# Designing an antibody Fv against Gar1

The target is the H/ACA RNA-protein complex protein Gar1 from a Methanomicrobia archaeon.

Target sequence: MATKGKRLGTVLHVLNDQVIVRSGKLNIKRVLNATVVTAEKQQIGTVYDVFGPVGHPYVSIKVFASVKREELPQMTVFLR

Starting Fv, numbered sequentially along each chain: VH: EVKLQESGPSLVKPSQTLSLTCSVTGDYIPKDINSWIRQFPGNRLEYMGFVLGSGEKYYNPSLKSRISITRDTSKNQYYLDLNSVTTEDTAVYYCANGVVDYWGQGTTVTVSS VL: DIELTQSPATLSVTPGNSVSISCRASQSDDDDDASDYFFWYQQKSHESPRLLIKYIDRLASGIPSRFSGSGSGTDFTLSINSVETEDLAVYFCQQTNDDGSTFGGGTKLEIK

Backbone model:
Amino acid sequence: MATKGKRLGTVLHVLNDQVIVRSGKLNIKRVLNATVVTAEKQQIGTVYDVFGPVGHPYVSIKVFASVKREELPQMTVFLR
Amino acid sequence: EVKLQESGPSLVKPSQTLSLTCSVTGDYIPKDINSWIRQFPGNRLEYMGFVLGSGEKYYNPSLKSRISITRDTSKNQYYLDLNSVTTEDTAVYYCANGVVDYWGQGTTVTVSS
Amino acid sequence: DIELTQSPATLSVTPGNSVSISCRASQSDDDDDASDYFFWYQQKSHESPRLLIKYIDRLASGIPSRFSGSGSGTDFTLSINSVETEDLAVYFCQQTNDDGSTFGGGTKLEIK
Repeated sequence: MATKGKRLGTVLHVLNDQVIVRSGKLNIKRVLNATVVTAEKQQIGTVYDVFGPVGHPYVSIKVFASVKREELPQMTVFLR
Repeated sequence: EVKLQESGPSLVKPSQTLSLTCSVTGDYIPKDINSWIRQFPGNRLEYMGFVLGSGEKYYNPSLKSRISITRDTSKNQYYLDLNSVTTEDTAVYYCANGVVDYWGQGTTVTVSS
Repeated sequence: DIELTQSPATLSVTPGNSVSISCRASQSDDDDDASDYFFWYQQKSHESPRLLIKYIDRLASGIPSRFSGSGSGTDFTLSINSVETEDLAVYFCQQTNDDGSTFGGGTKLEIK
């Protein structure tokens, strides 16, 4: 019954409890505070901020404490 | 608490390169992005660009190929180079963390012979 | 290029009253998602600007709830409900698109 999540983009960098994802064009109202998952549907965090060029924005995700942050760079992530 | 401090020359001659440094200090760095903004006489603001922790950069197209923003992660320092300046580049220059979330105090740069 | 026109240039108010500041974009983006990259800033005398409102209507961290934002398309508004004396400042709007980022010219709020 779970719908396939929309691809958000690829993780560029990790700083503390934040990751930055380079994304394609987004609907800001749907994306802010949305839950972000891996391809395996593991929840990694929530969208905190969106900035940069509108056609290829950067997305800041606040990562849950349980997530191994060092594994995230280069990973493709999705909106749940 | 995070603190941003701009430094560099206050007077630059036309045709030279303006080079500024932003030093970020404090208990933690709250955002993985650092920006440069300037404010012209008469209060008009212009967003110049940013650099990410990844090294990715964005430059306002209005500055075209004149601008370079770089970083040194080992020093928590961020740099602005603006080439071929004219008197039109006279402004207060700010660095910021998180696009424009946390601002430095600004440094006044005058371009004059 | 999108230009942002703020009005009025100067606004004078008695503390406790409410005010609105308008910002109009010279053209709209192709869709609503792009126009949502709209922000408001406050700059007090001899200080750096600070972020007030993100994404048209979301309060930035630490900003009092008497500030609010609204708008769509080409017309955007910052509202200050029950103005306080510390609200004396210049207010700027900003919009980001693929051509870059543009600020309005500012609106000076004076306190009577």

All structures and binding outcomes here are computed predictions, with no measurements behind them.

## Heavy-chain Pro30→Asn and Ser54→Asn, light-chain Asp36→Tyr

Q: Do these mutations tend to improve or spoil predicted binding?

A: They tend to improve it. Heavy-chain Pro30 and Ser54 only grazed the target, whereas Asn30 hydrogen-bonds through its backbone to target His13 and Asn54 rests against that histidine. Light-chain Tyr36 loosens Asp36's contact with target Ile28, but neighboring Tyr37 gains backbone hydrogen bonds to target Phe51 and Gly52. No mutation can take sole credit; all three enter the running best.

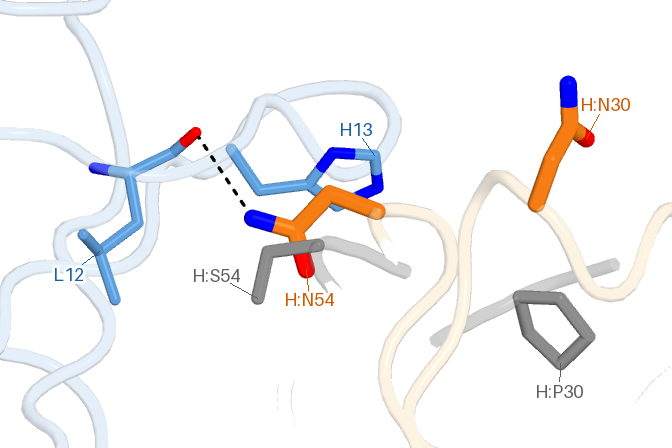
Heavy-chain Pro30→Asn and Ser54→Asn near target Leu12 and His13, with the old binder laid onto the new pose, old side chains gray, new ones orange and target residues blue. Here and below, any dashes link polar atoms that lie close in one sampled model; the text counts only contacts that most of the models share.

## Heavy-chain Gly53→Gln, light-chain Tyr55→Leu

Q: Would this pair leave predicted binding unaffected?

A: No, it would drop sharply, leaving no reliable pose. Light-chain Tyr55 lay against target Ile28 and Leu32 and hydrogen-bonded to Asp49 and the Val50 backbone; leucine's side chain cannot form such bonds. Heavy-chain Gln53 may also crowd target His13, which glycine just brushed.

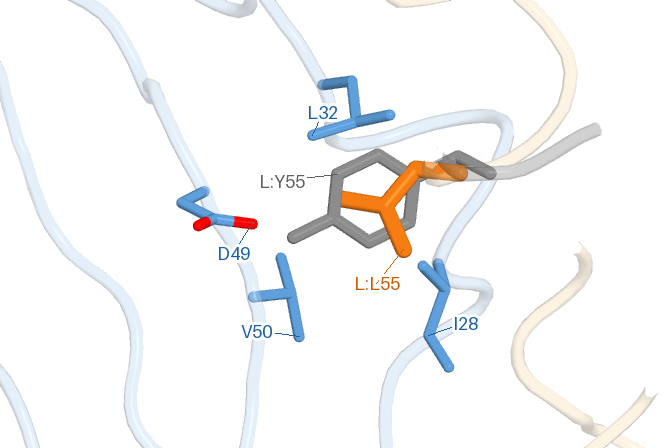
Light-chain Tyr55→Leu with target Ile28, Leu32, Asp49 and Val50.

## Heavy-chain Asn54→Val, light-chain Ala34→Ser

Q: Does this candidate enhance predicted binding?

A: No, it greatly reduces it, and its placement is uncertain. Branched, nonpolar valine may suit target His13 less well than heavy-chain Asn54 did. Light-chain Ala34 only skimmed target residues 26–28, so its contacts explain little.

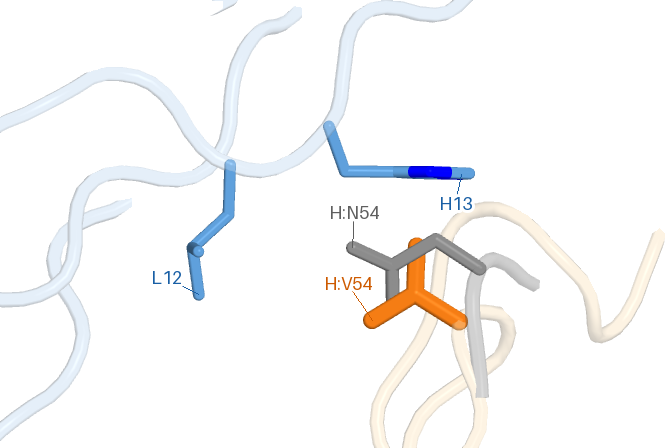
Heavy-chain Asn54→Val with target Leu12 and His13.

## Light-chain Ser35→Thr and Lys54→Val

Q: Is this pair predicted to harm or help the complex?

A: To harm it badly; no dependable pose emerges. Valine cannot keep framework Lys54's salt bridge to target Asp49. Ser35 touched target Lys25 and hydrogen-bonded to the Leu26 backbone, where threonine's extra methyl may fit poorly.

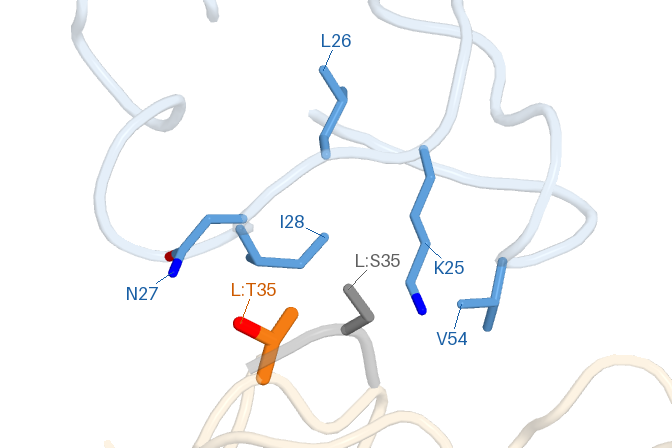
Light-chain Ser35→Thr with target Lys25 through Ile28 and Val54.

## Heavy-chain Ile33→Asp and Val99→Pro

Q: Do these mutations tend to strengthen or weaken modelled binding?

A: They weaken it greatly, and the model cannot place the candidate confidently. Both original residues leaned on target Phe51. Aspartate would put a charge against that hydrophobic ring, and proline may distort CDR-H3.

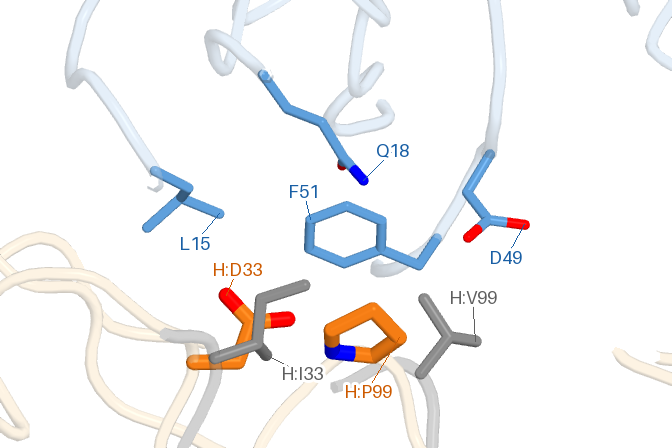
Heavy-chain Ile33→Asp and Val99→Pro, laid onto the earlier pose, with target Leu15, Gln18, Asp49 and Phe51.

## Heavy-chain Phe50→Arg, light-chain Tyr36→Val and Asn97→Asp

Q: Is it true that predicted binding would stay the same?

A: No, it would fall steeply, with no trustworthy pose. Heavy-chain Phe50 covered target Phe51, Gly52 and Tyr58, an uncharged patch that probably suits arginine poorly. The light-chain residues made only glancing contacts, though their mutations may contribute.

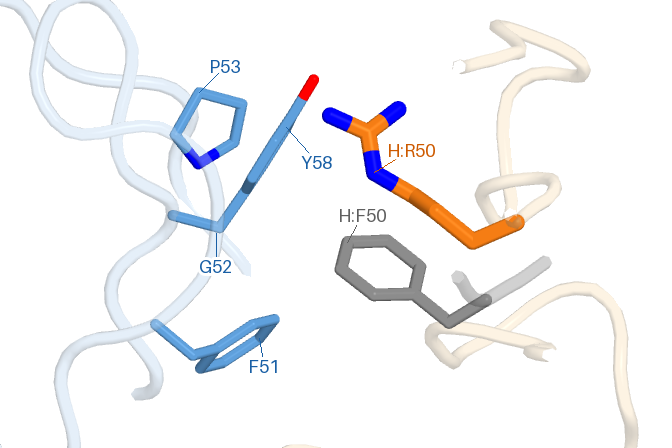
Heavy-chain Phe50→Arg with target Phe51, Gly52, Pro53 and Tyr58.

## Heavy-chain Tyr58→Asn, light-chain Asp32→Pro and Asp98→Glu

Q: Is this candidate expected to bind more strongly?

A: No, more weakly. Heavy-chain Asn58 keeps tyrosine's contact with target Pro53 but trades Gly52 for target Tyr58. In the light chain, Pro32 makes no lasting contact, while Glu98 reaches target Val54 and the Gly55 backbone. Light-chain Tyr37 loses its bonds to the target's Phe51 and Gly52 backbone, which may outweigh those gains.

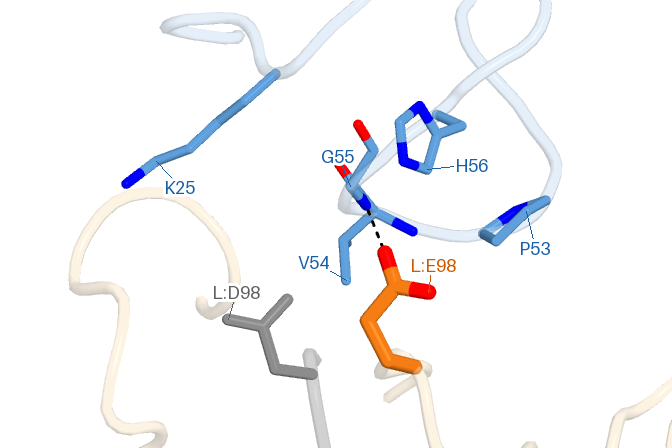
Light-chain Asp98→Glu with target Lys25 and Pro53 through His56.

## Heavy-chain Leu52→Phe, light-chain Tyr37→Asn

Q: Are these mutations harmful or helpful to the modelled complex?

A: Very harmful, and the pose becomes unreliable. Light-chain Tyr37 spanned target Ile28, Val50, Phe51, Gly52 and Val54, and asparagine is probably too short to replace it. Heavy-chain Phe52 also adds bulk where leucine met target Tyr58.

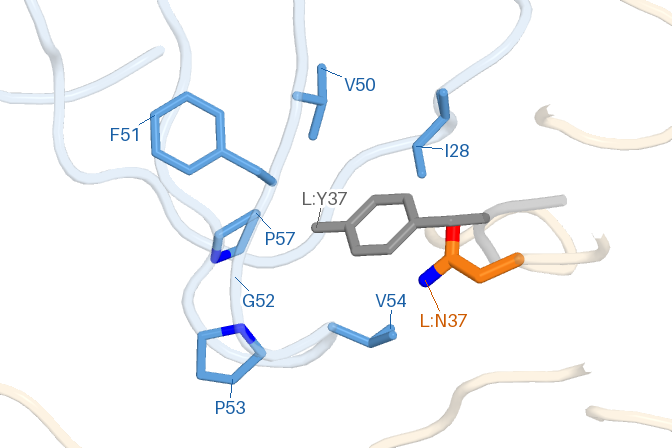
Light-chain Tyr37→Asn with target Ile28, Val50 through Val54 and Pro57.

## Heavy-chain Glu56→Asp, light-chain Ile56→Leu

Q: Does this pair tend to improve or spoil predicted binding?

A: It tends to spoil it. Heavy-chain Asp56 touches target Tyr58 as glutamate did, and light-chain position 56 has no steady contact either way, so local contacts do not explain the result. Light-chain Tyr37 again loses its bonds to the target backbone, suggesting an indirect effect.

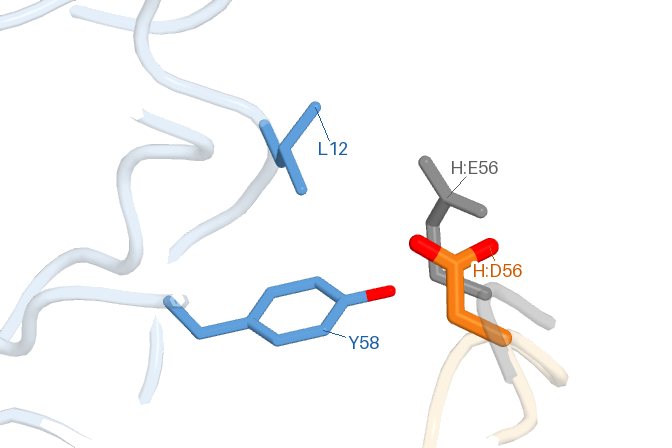
Heavy-chain Glu56→Asp with target Leu12 and Tyr58.

## Heavy-chain Tyr58→His, light-chain Ser35→Arg

Q: Would these mutations leave computed binding unchanged?

A: No, it would drop. Heavy-chain His58 preserves the contacts with target Gly52 and Pro53. Light-chain Arg35, however, gives up serine's hold on target Lys25 and Leu26, perhaps through bulk or repulsion from the lysine. Light-chain Tyr37 also loses its bond to target Gly52.

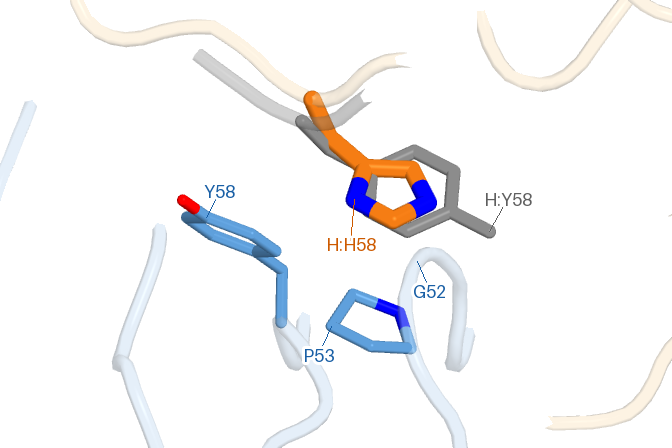
Heavy-chain Tyr58→His with target Gly52, Pro53 and Tyr58.

## Light-chain Tyr37→Phe and Tyr55→Leu

Q: Does this candidate enhance modelled binding?

A: No, it reduces it markedly. Phe37 keeps most of tyrosine's packing but loses the bonds to the target's Phe51 and Gly52 backbone. Leu55 retains only target Leu32, with no bonds to Asp49 or Val50. Both mutations remove a hydroxyl, suggesting that hydrophobic contact alone is insufficient here.

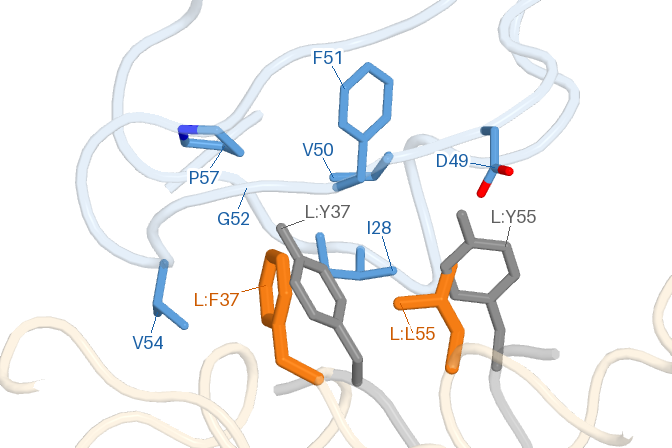
Light-chain Tyr37→Phe and Tyr55→Leu with target Ile28, Asp49 through Gly52, Val54 and Pro57.

## Light-chain Asp33→Ala and Tyr37→Arg

Q: Is this pair predicted to be harmful or helpful?

A: Helpful. Like tyrosine, Arg37 lies along target Ile28, Phe51 and Val54, and it hydrogen-bonds to the backbone of Gly52 and now Pro53. Reach combined with hydrogen-bond donors may be what this site needs. Ala33 lightly touches the target where aspartate had no steady contact, and heavy-chain Lys31 gains a backbone bond with target Asn16. Both mutations join the running best.

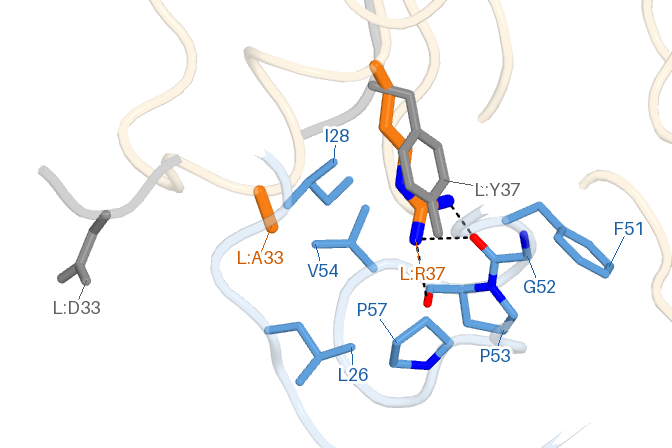
Light-chain Asp33→Ala and Tyr37→Arg with target Leu26, Ile28, Phe51 through Val54 and Pro57.

## Heavy-chain Lys31→Asn and Ile33→Leu

Q: Do these mutations tend to raise or lower predicted binding?

A: They tend to lower it. Asn31 still touches target Asn16 but loses lysine's backbone bond to it, and Leu33 stays on target Phe51. Both let go of target Leu15, a plausible cost that cannot be assigned to either alone.

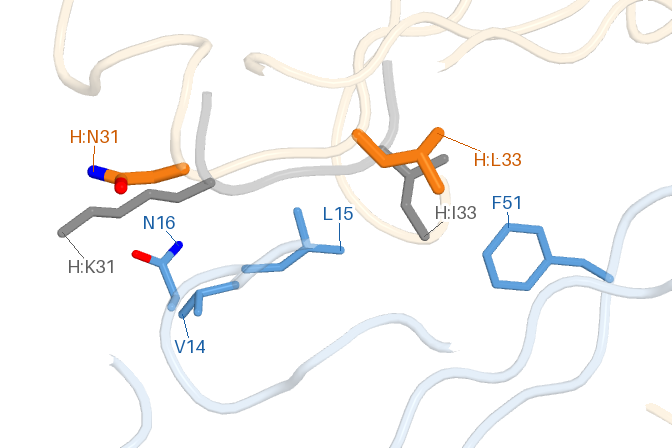
Heavy-chain Lys31→Asn and Ile33→Leu with target Val14, Leu15, Asn16 and Phe51.

## Heavy-chain Asn54→Leu, light-chain Lys54→Trp and Asn97→Leu

Q: Is it true that modelled binding would be unaffected?

A: No, it would drop sharply. Heavy-chain Leu54 still meets target His13 but loses asparagine's bond to the Leu12 backbone. Light-chain Trp54 swaps the salt bridge with target Asp49 for contact with Tyr48. Light-chain Arg37 picks up Asp49 but releases its Gly52 bond. New packing by light-chain Leu97 on target Phe51, Gly52 and Val54 apparently cannot compensate.

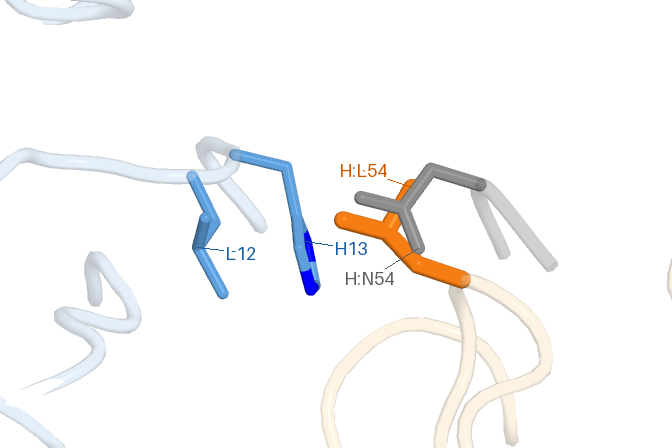
Heavy-chain Asn54→Leu with target Leu12 and His13.

## Heavy-chain Lys31→Asn, light-chain Asp32→Ser

Q: Does this candidate enhance predicted binding?

A: Yes, it does. Heavy-chain Asn31 gives up target Leu15 and the backbone pairing with Asn16, but this time forms a different hydrogen bond to Asn16. Light-chain Ser32 hydrogen-bonds to target Lys25, whereas aspartate only grazed Asn27. Since Lys31→Asn fared worse alongside Ile33→Leu, its companion mutation seems to matter. Both mutations enter the running best.

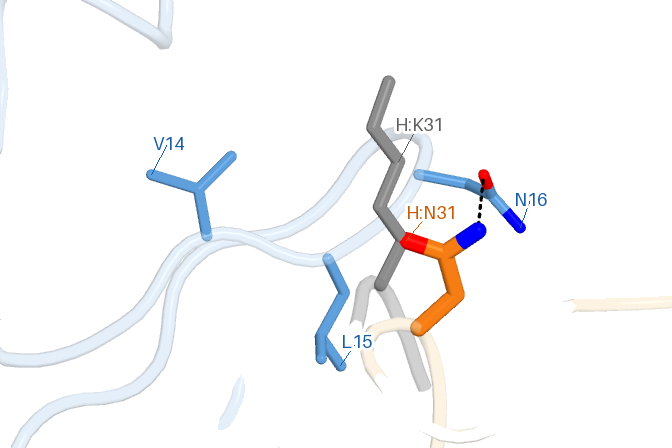
Heavy-chain Lys31→Asn with target Val14, Leu15 and Asn16.

## Heavy-chain Ile33→Leu and Gly53→Ser

Q: Is this pair harmful or helpful to the predicted complex?

A: Very harmful. Leu33 adds target Leu15 to its Phe51 contact, and Ser53 hydrogen-bonds to target His13. Yet heavy-chain Asn30, Asn31 and Glu56 lose their bonds to target His13, Asn16 and Tyr58, respectively. The local gains may come at the price of shifting the surrounding loops.

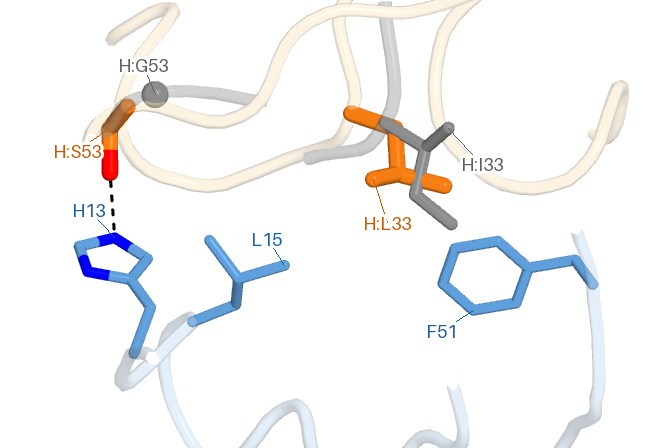
Heavy-chain Ile33→Leu and Gly53→Ser with target His13, Leu15 and Phe51.

## The overall best design

The best candidate carries heavy-chain Pro30→Asn, Lys31→Asn and Ser54→Asn with light-chain Asp32→Ser, Asp33→Ala, Asp36→Tyr and Tyr37→Arg. It is predicted to bind far better than the start, with moderate confidence in its interface.

Final sequence: VH: EVKLQESGPSLVKPSQTLSLTCSVTGDYINNDINSWIRQFPGNRLEYMGFVLGNGEKYYNPSLKSRISITRDTSKNQYYLDLNSVTTEDTAVYYCANGVVDYWGQGTTVTVSS VL: DIELTQSPATLSVTPGNSVSISCRASQSDDDSAASYRFFWYQQKSHESPRLLIKYIDRLASGIPSRFSGSGSGTDFTLSINSVETEDLAVYFCQQTNDDGSTFGGGTKLEIK

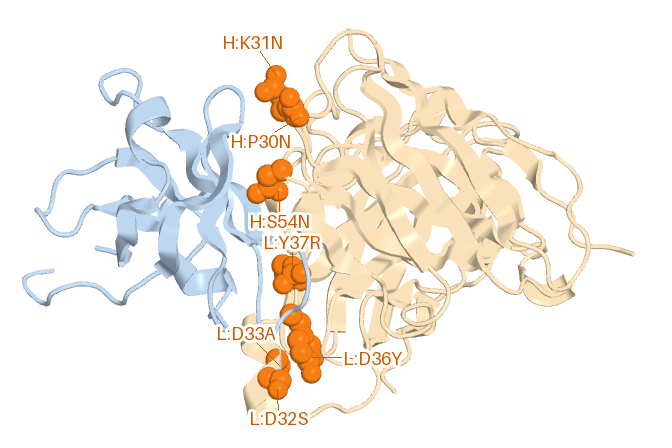
The final complex, with the target pale blue, the binder pale orange and side chains that differ from the start as orange spheres.

## What Gar1 wants from a binder

The predictions favor hydrophobic cover for target Phe51 and Tyr58, supplied by heavy-chain Ile33, Phe50, Leu52 and Val99, with heavy-chain Tyr58 on target Pro53. Along target residues 49–53, they favor side chains that both pack and donate hydrogen bonds: arginine or tyrosine at light-chain 37 and tyrosine at light-chain 55. Salt bridges join light-chain Lys54 to target Asp49 and heavy-chain Glu56 to target Arg22.

At the edges, compact polar residues are favored: heavy-chain Asn30, Asn31 and Asn54 along target residues 12–16, and light-chain Ser32 and Ser35 beside target Lys25 and Leu26.

The predictions disfavor charge at heavy-chain 33 or 50, leucine at heavy-chain 33, enlarging heavy-chain Gly53, and nonpolar replacements at heavy-chain 54 or light-chain 37, 54 and 55. Because every candidate combines mutations, these preferences remain inferences.